# Designing a minibinder against a Hymenobacter DUF3168 protein

The starting design is a helical minibinder of 87 residues that lays its fourth helix across the strands of its target, a DUF3168 domain-containing protein from Hymenobacter.

Target sequence: MSFQVVEPGQLIRSLLTQNAPVVALLGYVEAGESKYRIYPLRAPQGTPFPYVCYQVISQNADTSASCDLDDTARVQLSLFTQTYTEVCTLSQACRKALHRQRVDSVTIDLDQQLDHYSDPALCYFRTQDYLLEGLES

Starting design: DDDDDDDDELLSFFDSLSFDSLLSNVEDIKELLKKFLKKHGSGFLSELAKEFLSLFNEFDPSNPRKNYRAKTRAWMYIQIFYPLLPR

This is the structural model for those sequences.
């Protein structure tokens, strides 16, 4: 049997890269290849706004006796944009790509969104925390 | 080949951090940020480092919910430093 366990962060990334509004904001072409400003943990030096980082905050195995697909994960997106309009548009696109989505047994729900602005960076910080449930264990 | 560059030291230390390890590394993060501030003097990067330092005044080890929000903001500052610092 091939290893088919879906990594929570990779699942989130794949859904984002399949969403046309997200691609419109984060996609680019380099050397004839489609690429995306969507990075695990941190963006490379020199990455321009807007971009998204994602991280798995927690992944829990629930061992209750009655549940086969109990595993949960919390994946946090960090959105970095130069304008308020961009952070609103990007976060709405991400939400549409992810919130209330079901991929096989996995459900994804937006749980929390936090805003921040940095004057020195002239940058809007926004996080979105997504809860993934029904992960295989 | 600039092995003594404080910017490289800061980014290398950030490489070792995770969201979970932020609280146990607060004093080291603060020390490196203060060292960074001495090197960069004034300017946009020094003001960003000052903003980042000020977040640590808001940590309360006895309140996990407030710490989650503070950790989230601190982690975003770590994340924004990467693309902004020169190689």
């Amino acid at each position: 049997m091939s290893f088919q366990v879906v990594e929570p962060g990779q699942l989130i990334r794949s859904l984002l890269t399949q969403n046309a509004p997200v691609v419109a904001l984060l996609g680019y072409v380099e050397a004839g290849e489609s690429k995306y400003r969507i990075y695990p943990l941190r963006a490379p030096q020199g990455t321009p706004f807007p971009y998204v980082c994602y991280q798995v905050i927690s992944q829990n195995a629930d061992t209750s006796a009655s549940c086969d697909l109990d595993d949960t994960a919390r994946v946090q997106l960090s959105l970095f944009t130069q304008t308020y309009t961009e952070v609103c548009t990007l976060s709405q696109a991400c939400r549409k790509a992810l919130h209330r989505q079901r991929v096989d047994s996995v459900t994804i729900d937006l749980d929390q969104q936090l805003d921040h602005y940095s004057d020195p960076a002239l940058c809007y910080f926004r996080t979105q925390d997504y809860l993934l449930e029904g992960l295989e264990s | 080949d600039d092995d003594d560059d404080d910017d490289d030291e800061l980014l290398s230390f950030f490489d070792s951090l995770s969201f979970d390890s932020l609280l146990s590394n607060v004093e080291d993060i603060k020390e490196l940020l203060k060292k960074f501030l001495k090197k960069h003097g004034s300017g946009f990067l020094s003001e960003l480092a000052k903003e980042f330092l000020s977040l640590f005044n808001e940590f309360d080890p006895s309140n996990p919910r407030k710490n989650y929000r503070a950790k989230t903001r601190a982690w975003m500052y770590i994340q924004i430093f990467y693309p902004l610092l020169p190689r």

On binder helix 4, M76 and I80 rest against target F80 and F125, while Q79 hydrogen-bonds to the target nearby. Helix 3 covers target P120, helix 2 meets target I57, and D15 in helix 1 forms a salt bridge with target R42.

Every structure and binding effect described here is computed, not measured. Each design is made from the best design so far, and its substitutions carry forward only if it does better.

## 1. Positions 48 and 85

Problem: What follows from L to A at position 48, in helix 3, with L to K at position 85, in the tail?

Solution: Predicted binding is far weaker. Binder L48 lay against target P120, and the L85 backbone hydrogen-bonded to target Q45. The variant has no reliable placement, and the two effects cannot be separated.

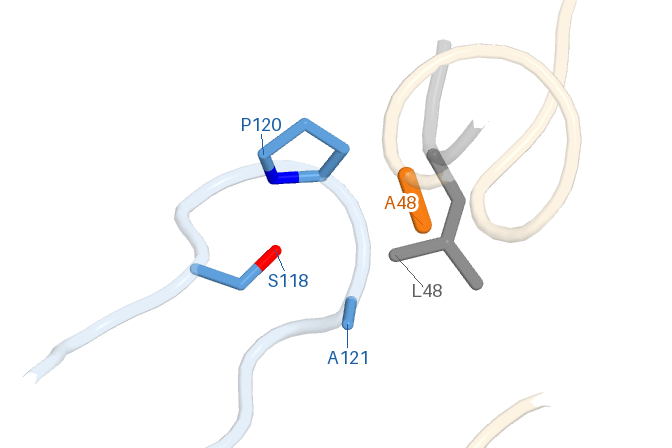
L to A at position 48 near target S118, P120 and A121, with the old side chain gray, the new one orange and target residues blue. The close-ups each come from a single predicted structure, whose polar contacts are dashed; the text counts only contacts that most of the models share.

## 2. Position 72

Problem: How does T to S at position 72, in helix 4, fare?

Solution: It is predicted to improve binding and carries forward. Serine keeps the hydrogen bond to target Q76 but gives up packing on target L114 and T127, while binder R73 gains contact with L114. Removing the methyl group may let the helix settle differently.

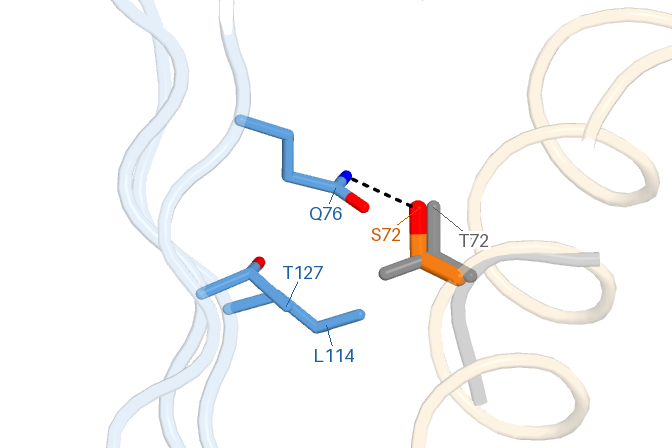
T to S at position 72, with target Q76, L114 and T127.

## 3. Positions 48 and 69

Problem: What about L to Y at position 48 with R to Q at position 69, in helix 4?

Solution: The design underperforms badly in silico. Tyrosine presses on target P120 and A121, and glutamine still meets target L114, but binder Q79 loses target Q55 and binder P83 loses target T47 and Y51. The larger ring may displace helix 4, though neither substitution is isolated.

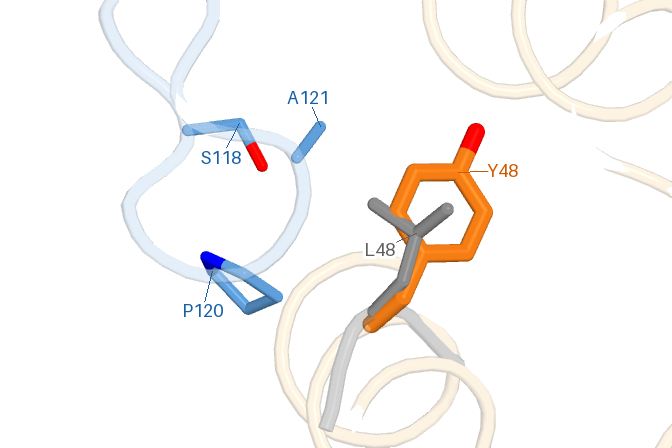
L to Y at position 48, with target S118, P120 and A121.

## 4. Positions 68 and 79

Problem: What happens in helix 4 with Y to L at position 68 and Q to M at position 79?

Solution: A far weaker binder is expected. Binder Y68 hydrogen-bonded to target R74 and D129, and binder Q79 to target Q55, S78 and the L41 backbone. Nonpolar replacements cannot reproduce those bonds, which may explain why no convincing complex emerges.

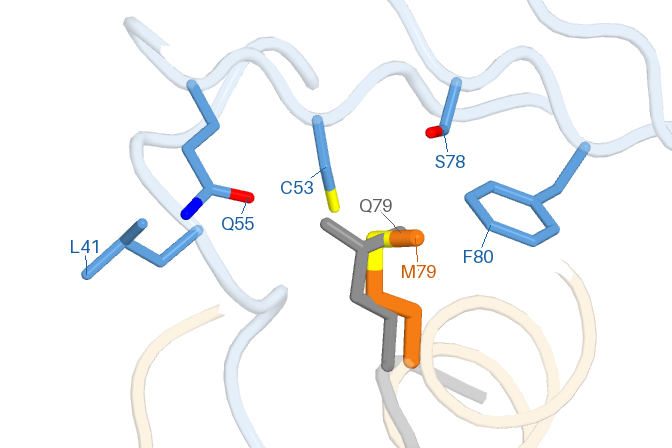
Q to M at position 79, with target L41, Q55 and S78.

## 5. Position 79

Problem: What does Q to H at position 79 do alone?

Solution: It is predicted to impair binding severely, leaving the pose uncertain. Histidine is polar, but its rigid ring probably cannot match glutamine's hydrogen-bond geometry while fitting against target C53 and F80.

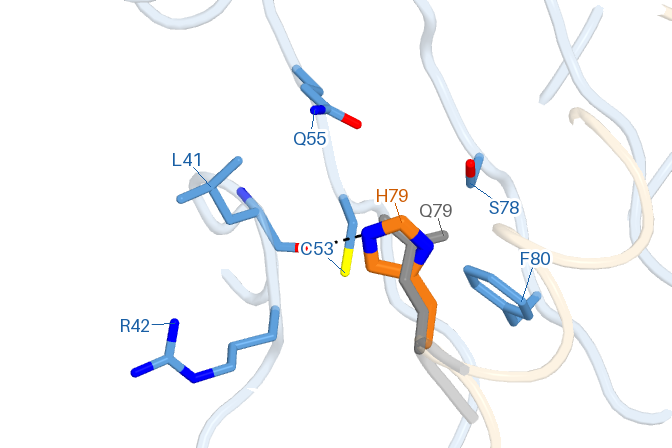
Q to H at position 79, with target L41, C53, Q55, S78 and F80.

## 6. Position 19

Problem: What comes of F to T at position 19, in helix 2?

Solution: Predicted binding is much weaker, with no dependable docking. Phenylalanine leaned on target I57, and the shorter, more polar threonine probably covers that hydrophobic side chain poorly.

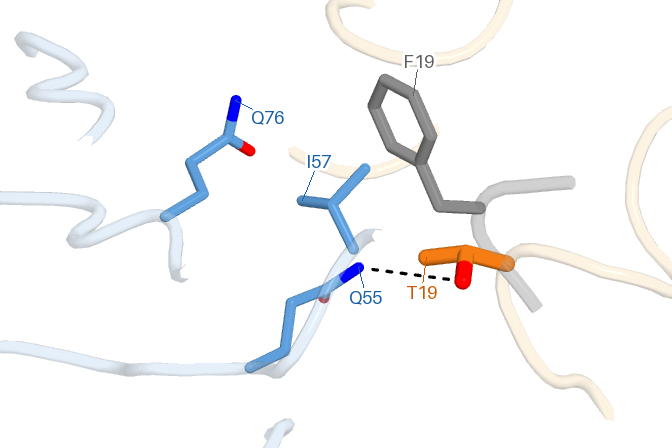
F to T at position 19, with target Q55, I57 and Q76.

## 7. Positions 77 and 80

Problem: How does helix 4 respond to Y to R at position 77 and I to L at position 80?

Solution: The design is expected to be a much weaker binder. Arginine exchanges tyrosine's hydrogen bond and packing with target H116 for a bond to the target Y117 backbone. Leucine keeps the aromatic neighbours but trades target C123 for A121. Either change could spoil the fit.

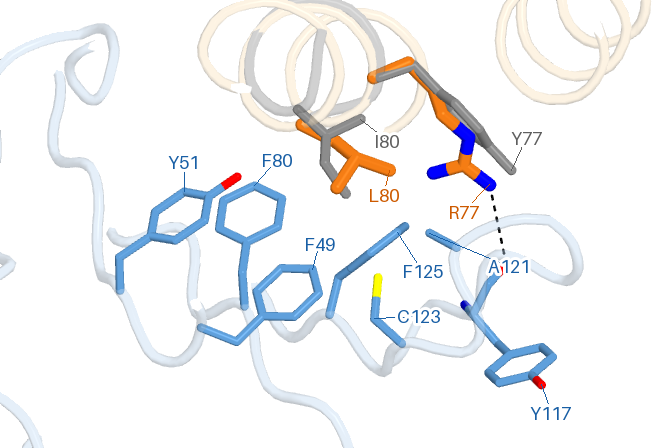
Y to R at position 77 and I to L at position 80, with target F49, F80, Y117 and F125.

## 8. Positions 77 and 87

Problem: What results from Y to F at position 77 with R to M at position 87, the last residue?

Solution: Predicted binding is far weaker. Phenylalanine still touches target H116 and F125 but lacks the hydroxyl that bonded to H116, and binder R73, M76 and Q79 also shed contacts. Methionine meets target Q45 as arginine did. The hydroxyl is a plausible but unproven cause.

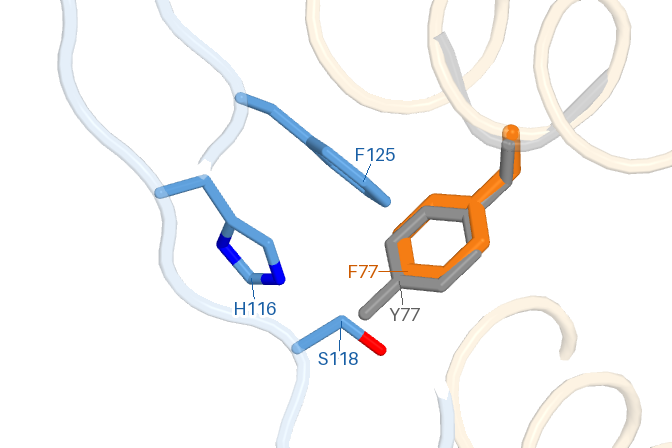
Y to F at position 77, with target H116, S118 and F125.

## 9. Positions 19 and 69

Problem: What is the effect of F to R at position 19 with R to E at position 69?

Solution: Together they are predicted to impair binding greatly. Binder R19 reaches target Q55 and I57, but E69 lets go of target L114. Target R42 gains bonds to the binder backbone while losing its salt bridge with binder D15. The gains apparently fail to offset the losses.

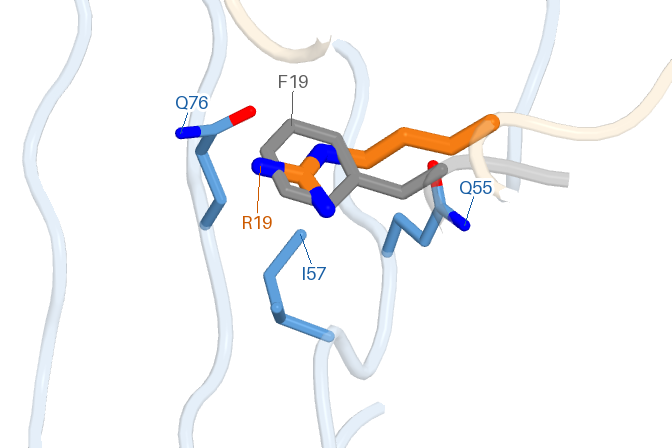
F to R at position 19, with target Q55, I57 and Q76.

## 10. Position 48

Problem: How does L to A at position 48 fare by itself?

Solution: It underperforms heavily in silico and yields no trustworthy pose. In the best design so far, L48 only grazes target S118, P120 and A121, so direct contacts hardly explain this. Leucine may instead support the binder's own fold.

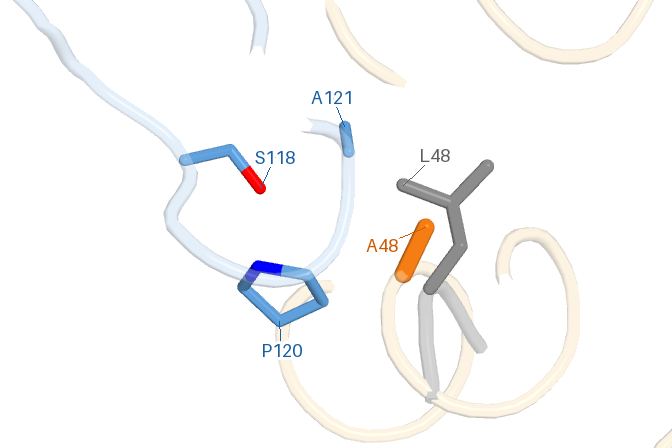
L to A at position 48, with target S118, P120 and A121.

## 11. Position 83

Problem: What follows from P to G at position 83, near the end of helix 4?

Solution: A much weaker binder is expected. Proline nestled against target T47 and Y51, with a backbone hydrogen bond to target G46. Glycine merely brushes that loop, and binder Q79 loses its bonds to target Q55 and S78. Both lost packing and added flexibility may contribute.

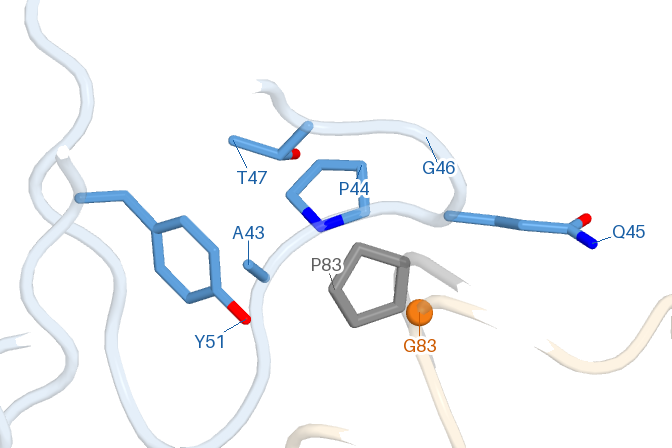
P to G at position 83, with target G46, T47 and Y51.

## 12. Positions 47 and 77

Problem: What about E to I at position 47, in helix 3, with Y to F at position 77?

Solution: Predicted binding is far weaker, and the binder cannot be placed with confidence. Binder E47 rested on target P120, and Y77 bonded to target H116. Design 8 also removes this hydroxyl, but neither design does so alone.

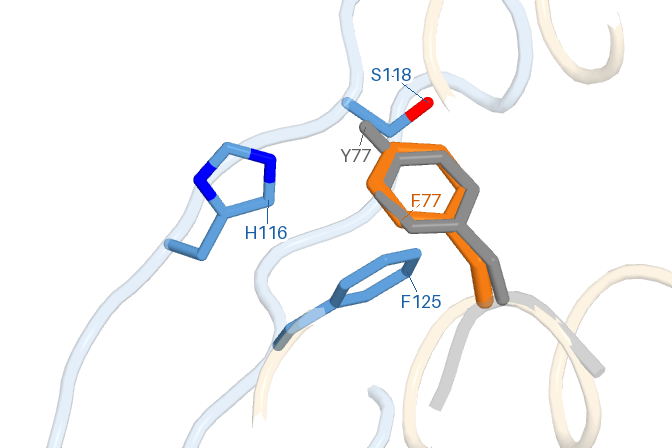
Y to F at position 77, laid onto the earlier design's pose, with target H116, S118 and F125.

## 13. Position 20

Problem: What does D to W at position 20, in helix 2, do?

Solution: Predicted binding is about unchanged, so aspartate stays. It hardly reaches target I57, whereas tryptophan packs there and hydrogen-bonds to its backbone. Binder R73 meanwhile loses target L114. New contacts need not bring a net gain.

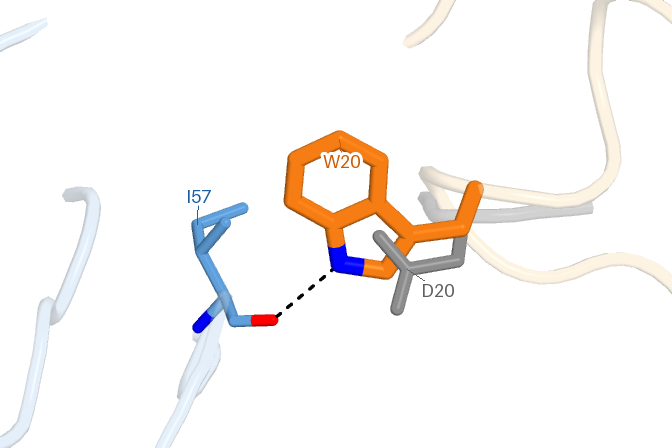
D to W at position 20, with target I57.

## 14. Position 72

Problem: What happens with S to M at position 72?

Solution: The substitution is predicted to impair binding sharply, and no credible pose remains. Methionine lacks the hydroxyl that both serine and threonine offer target Q76, and its length probably crowds the site.

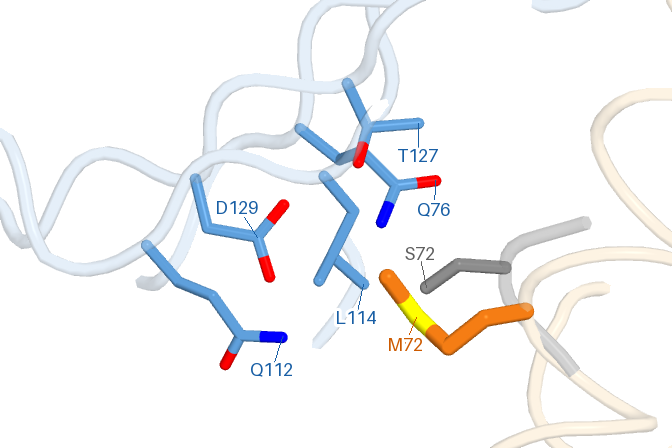
S to M at position 72, with target Q76, L114 and T127.

## 15. Position 20

Problem: How does D to Y at position 20 compare?

Solution: It performs about the same in silico and is not kept. Like tryptophan, tyrosine adds packing on target I57 and a bond to its backbone, suggesting that this peripheral position tolerates large rings without profiting from them.

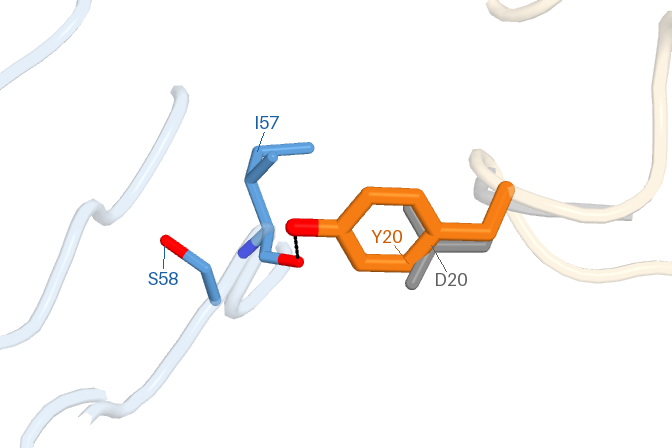
D to Y at position 20, with target I57 and S58.

## 16. Positions 75 and 86

Problem: What comes of W to I at position 75, in helix 4, with P to I at position 86, in the tail?

Solution: The design underperforms by a wide margin in silico. Tryptophan covered and hydrogen-bonded to target Q55, which I75 only skims. Binder I86 sits more firmly on target Q45 than proline did. Losing the large ring may be the main cost, though it is not isolated.

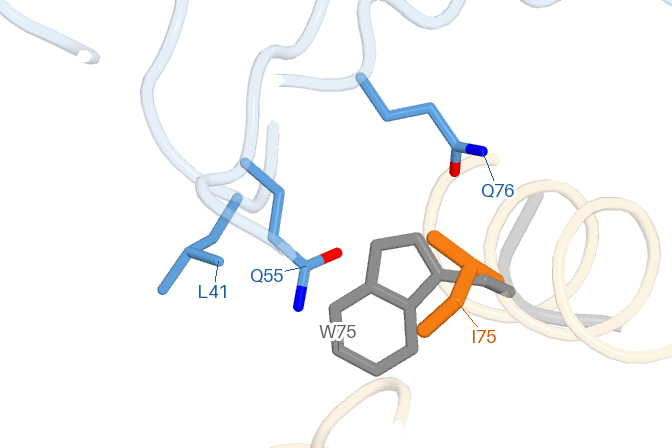
W to I at position 75, with target L41, Q55 and Q76.

## 17. Positions 69 and 73

Problem: What results from R to K at position 69 and R to L at position 73, both in helix 4?

Solution: Predicted binding is stronger, and both substitutions carry forward. Both positions keep their contact with target L114, and L73 also retains target H116. Binder Y68 gains target Q112, although binder Q79 loses its bond to target Q55 and binder R87 approaches the like-charged target R42. Leucine may suit this largely nonpolar patch better than arginine, but the credit belongs to the pair.

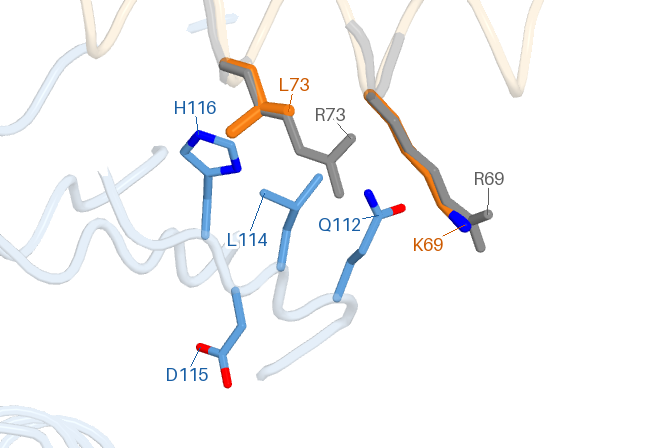
R to K at position 69 and R to L at position 73, with target Q112, L114 and H116.

## 18. Position 48

Problem: What is the effect of L to N at position 48?

Solution: This is expected to be a far weaker binder. Asparagine, like leucine, touches the target only lightly, yet binder Y77 loses packing on target H116 and binder Q79 loses its bond to the target L41 backbone. Together with the alanine and tyrosine designs, this suggests that leucine's size and hydrophobicity help position the helices.

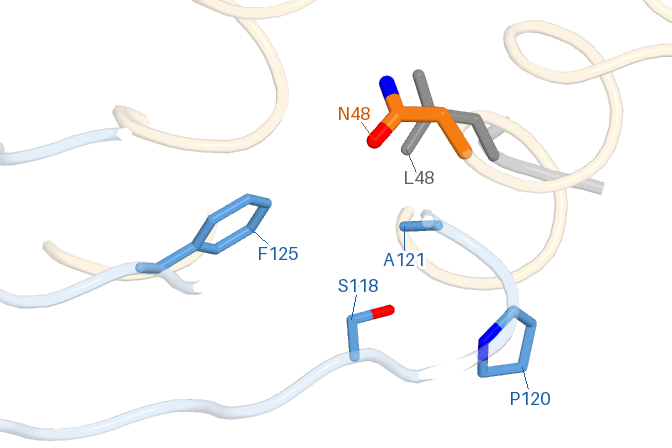
L to N at position 48, with target P120, A121 and F125.

## The resulting design

The best design overall is design 17, with R to K at position 69, T to S at position 72 and R to L at position 73. Its predicted binding is far stronger than the starting design's, and its interface is modelled with confidence.

Final sequence: DDDDDDDDELLSFFDSLSFDSLLSNVEDIKELLKKFLKKHGSGFLSELAKEFLSLFNEFDPSNPRKNYKAKSLAWMYIQIFYPLLPR

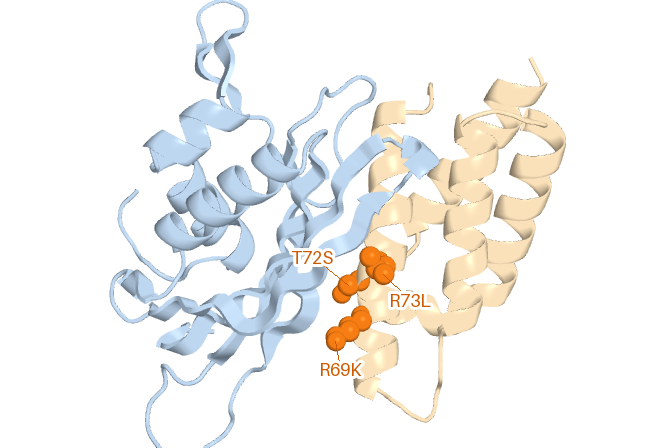
The whole final complex, with the target pale blue, the binder pale orange and side chains that differ from the start as orange spheres.

## What this target wants

The predictions favor a helix lying across the target's strands, with hydrophobic M76 and I80 against target F80 and F125. Around them, they favor specific polar groups on the binder: glutamine at 79 for target S78 and the L41 backbone, and a small serine at 72 for target Q76. Paired substitutions also suggest keeping tyrosines at 68 and 77 and tryptophan at 75, and placing K69 with L73 over target L114.

At the edges, the predictions favor binder F19 on target I57, P83 against the loop around target G46, and leucine at 48 despite its light contact. Binder position 20 accepts aspartate, tryptophan or tyrosine about equally. The changes to avoid are a long side chain at 72, histidine at 79, glycine at 83, and small or polar replacements at 19 and 48.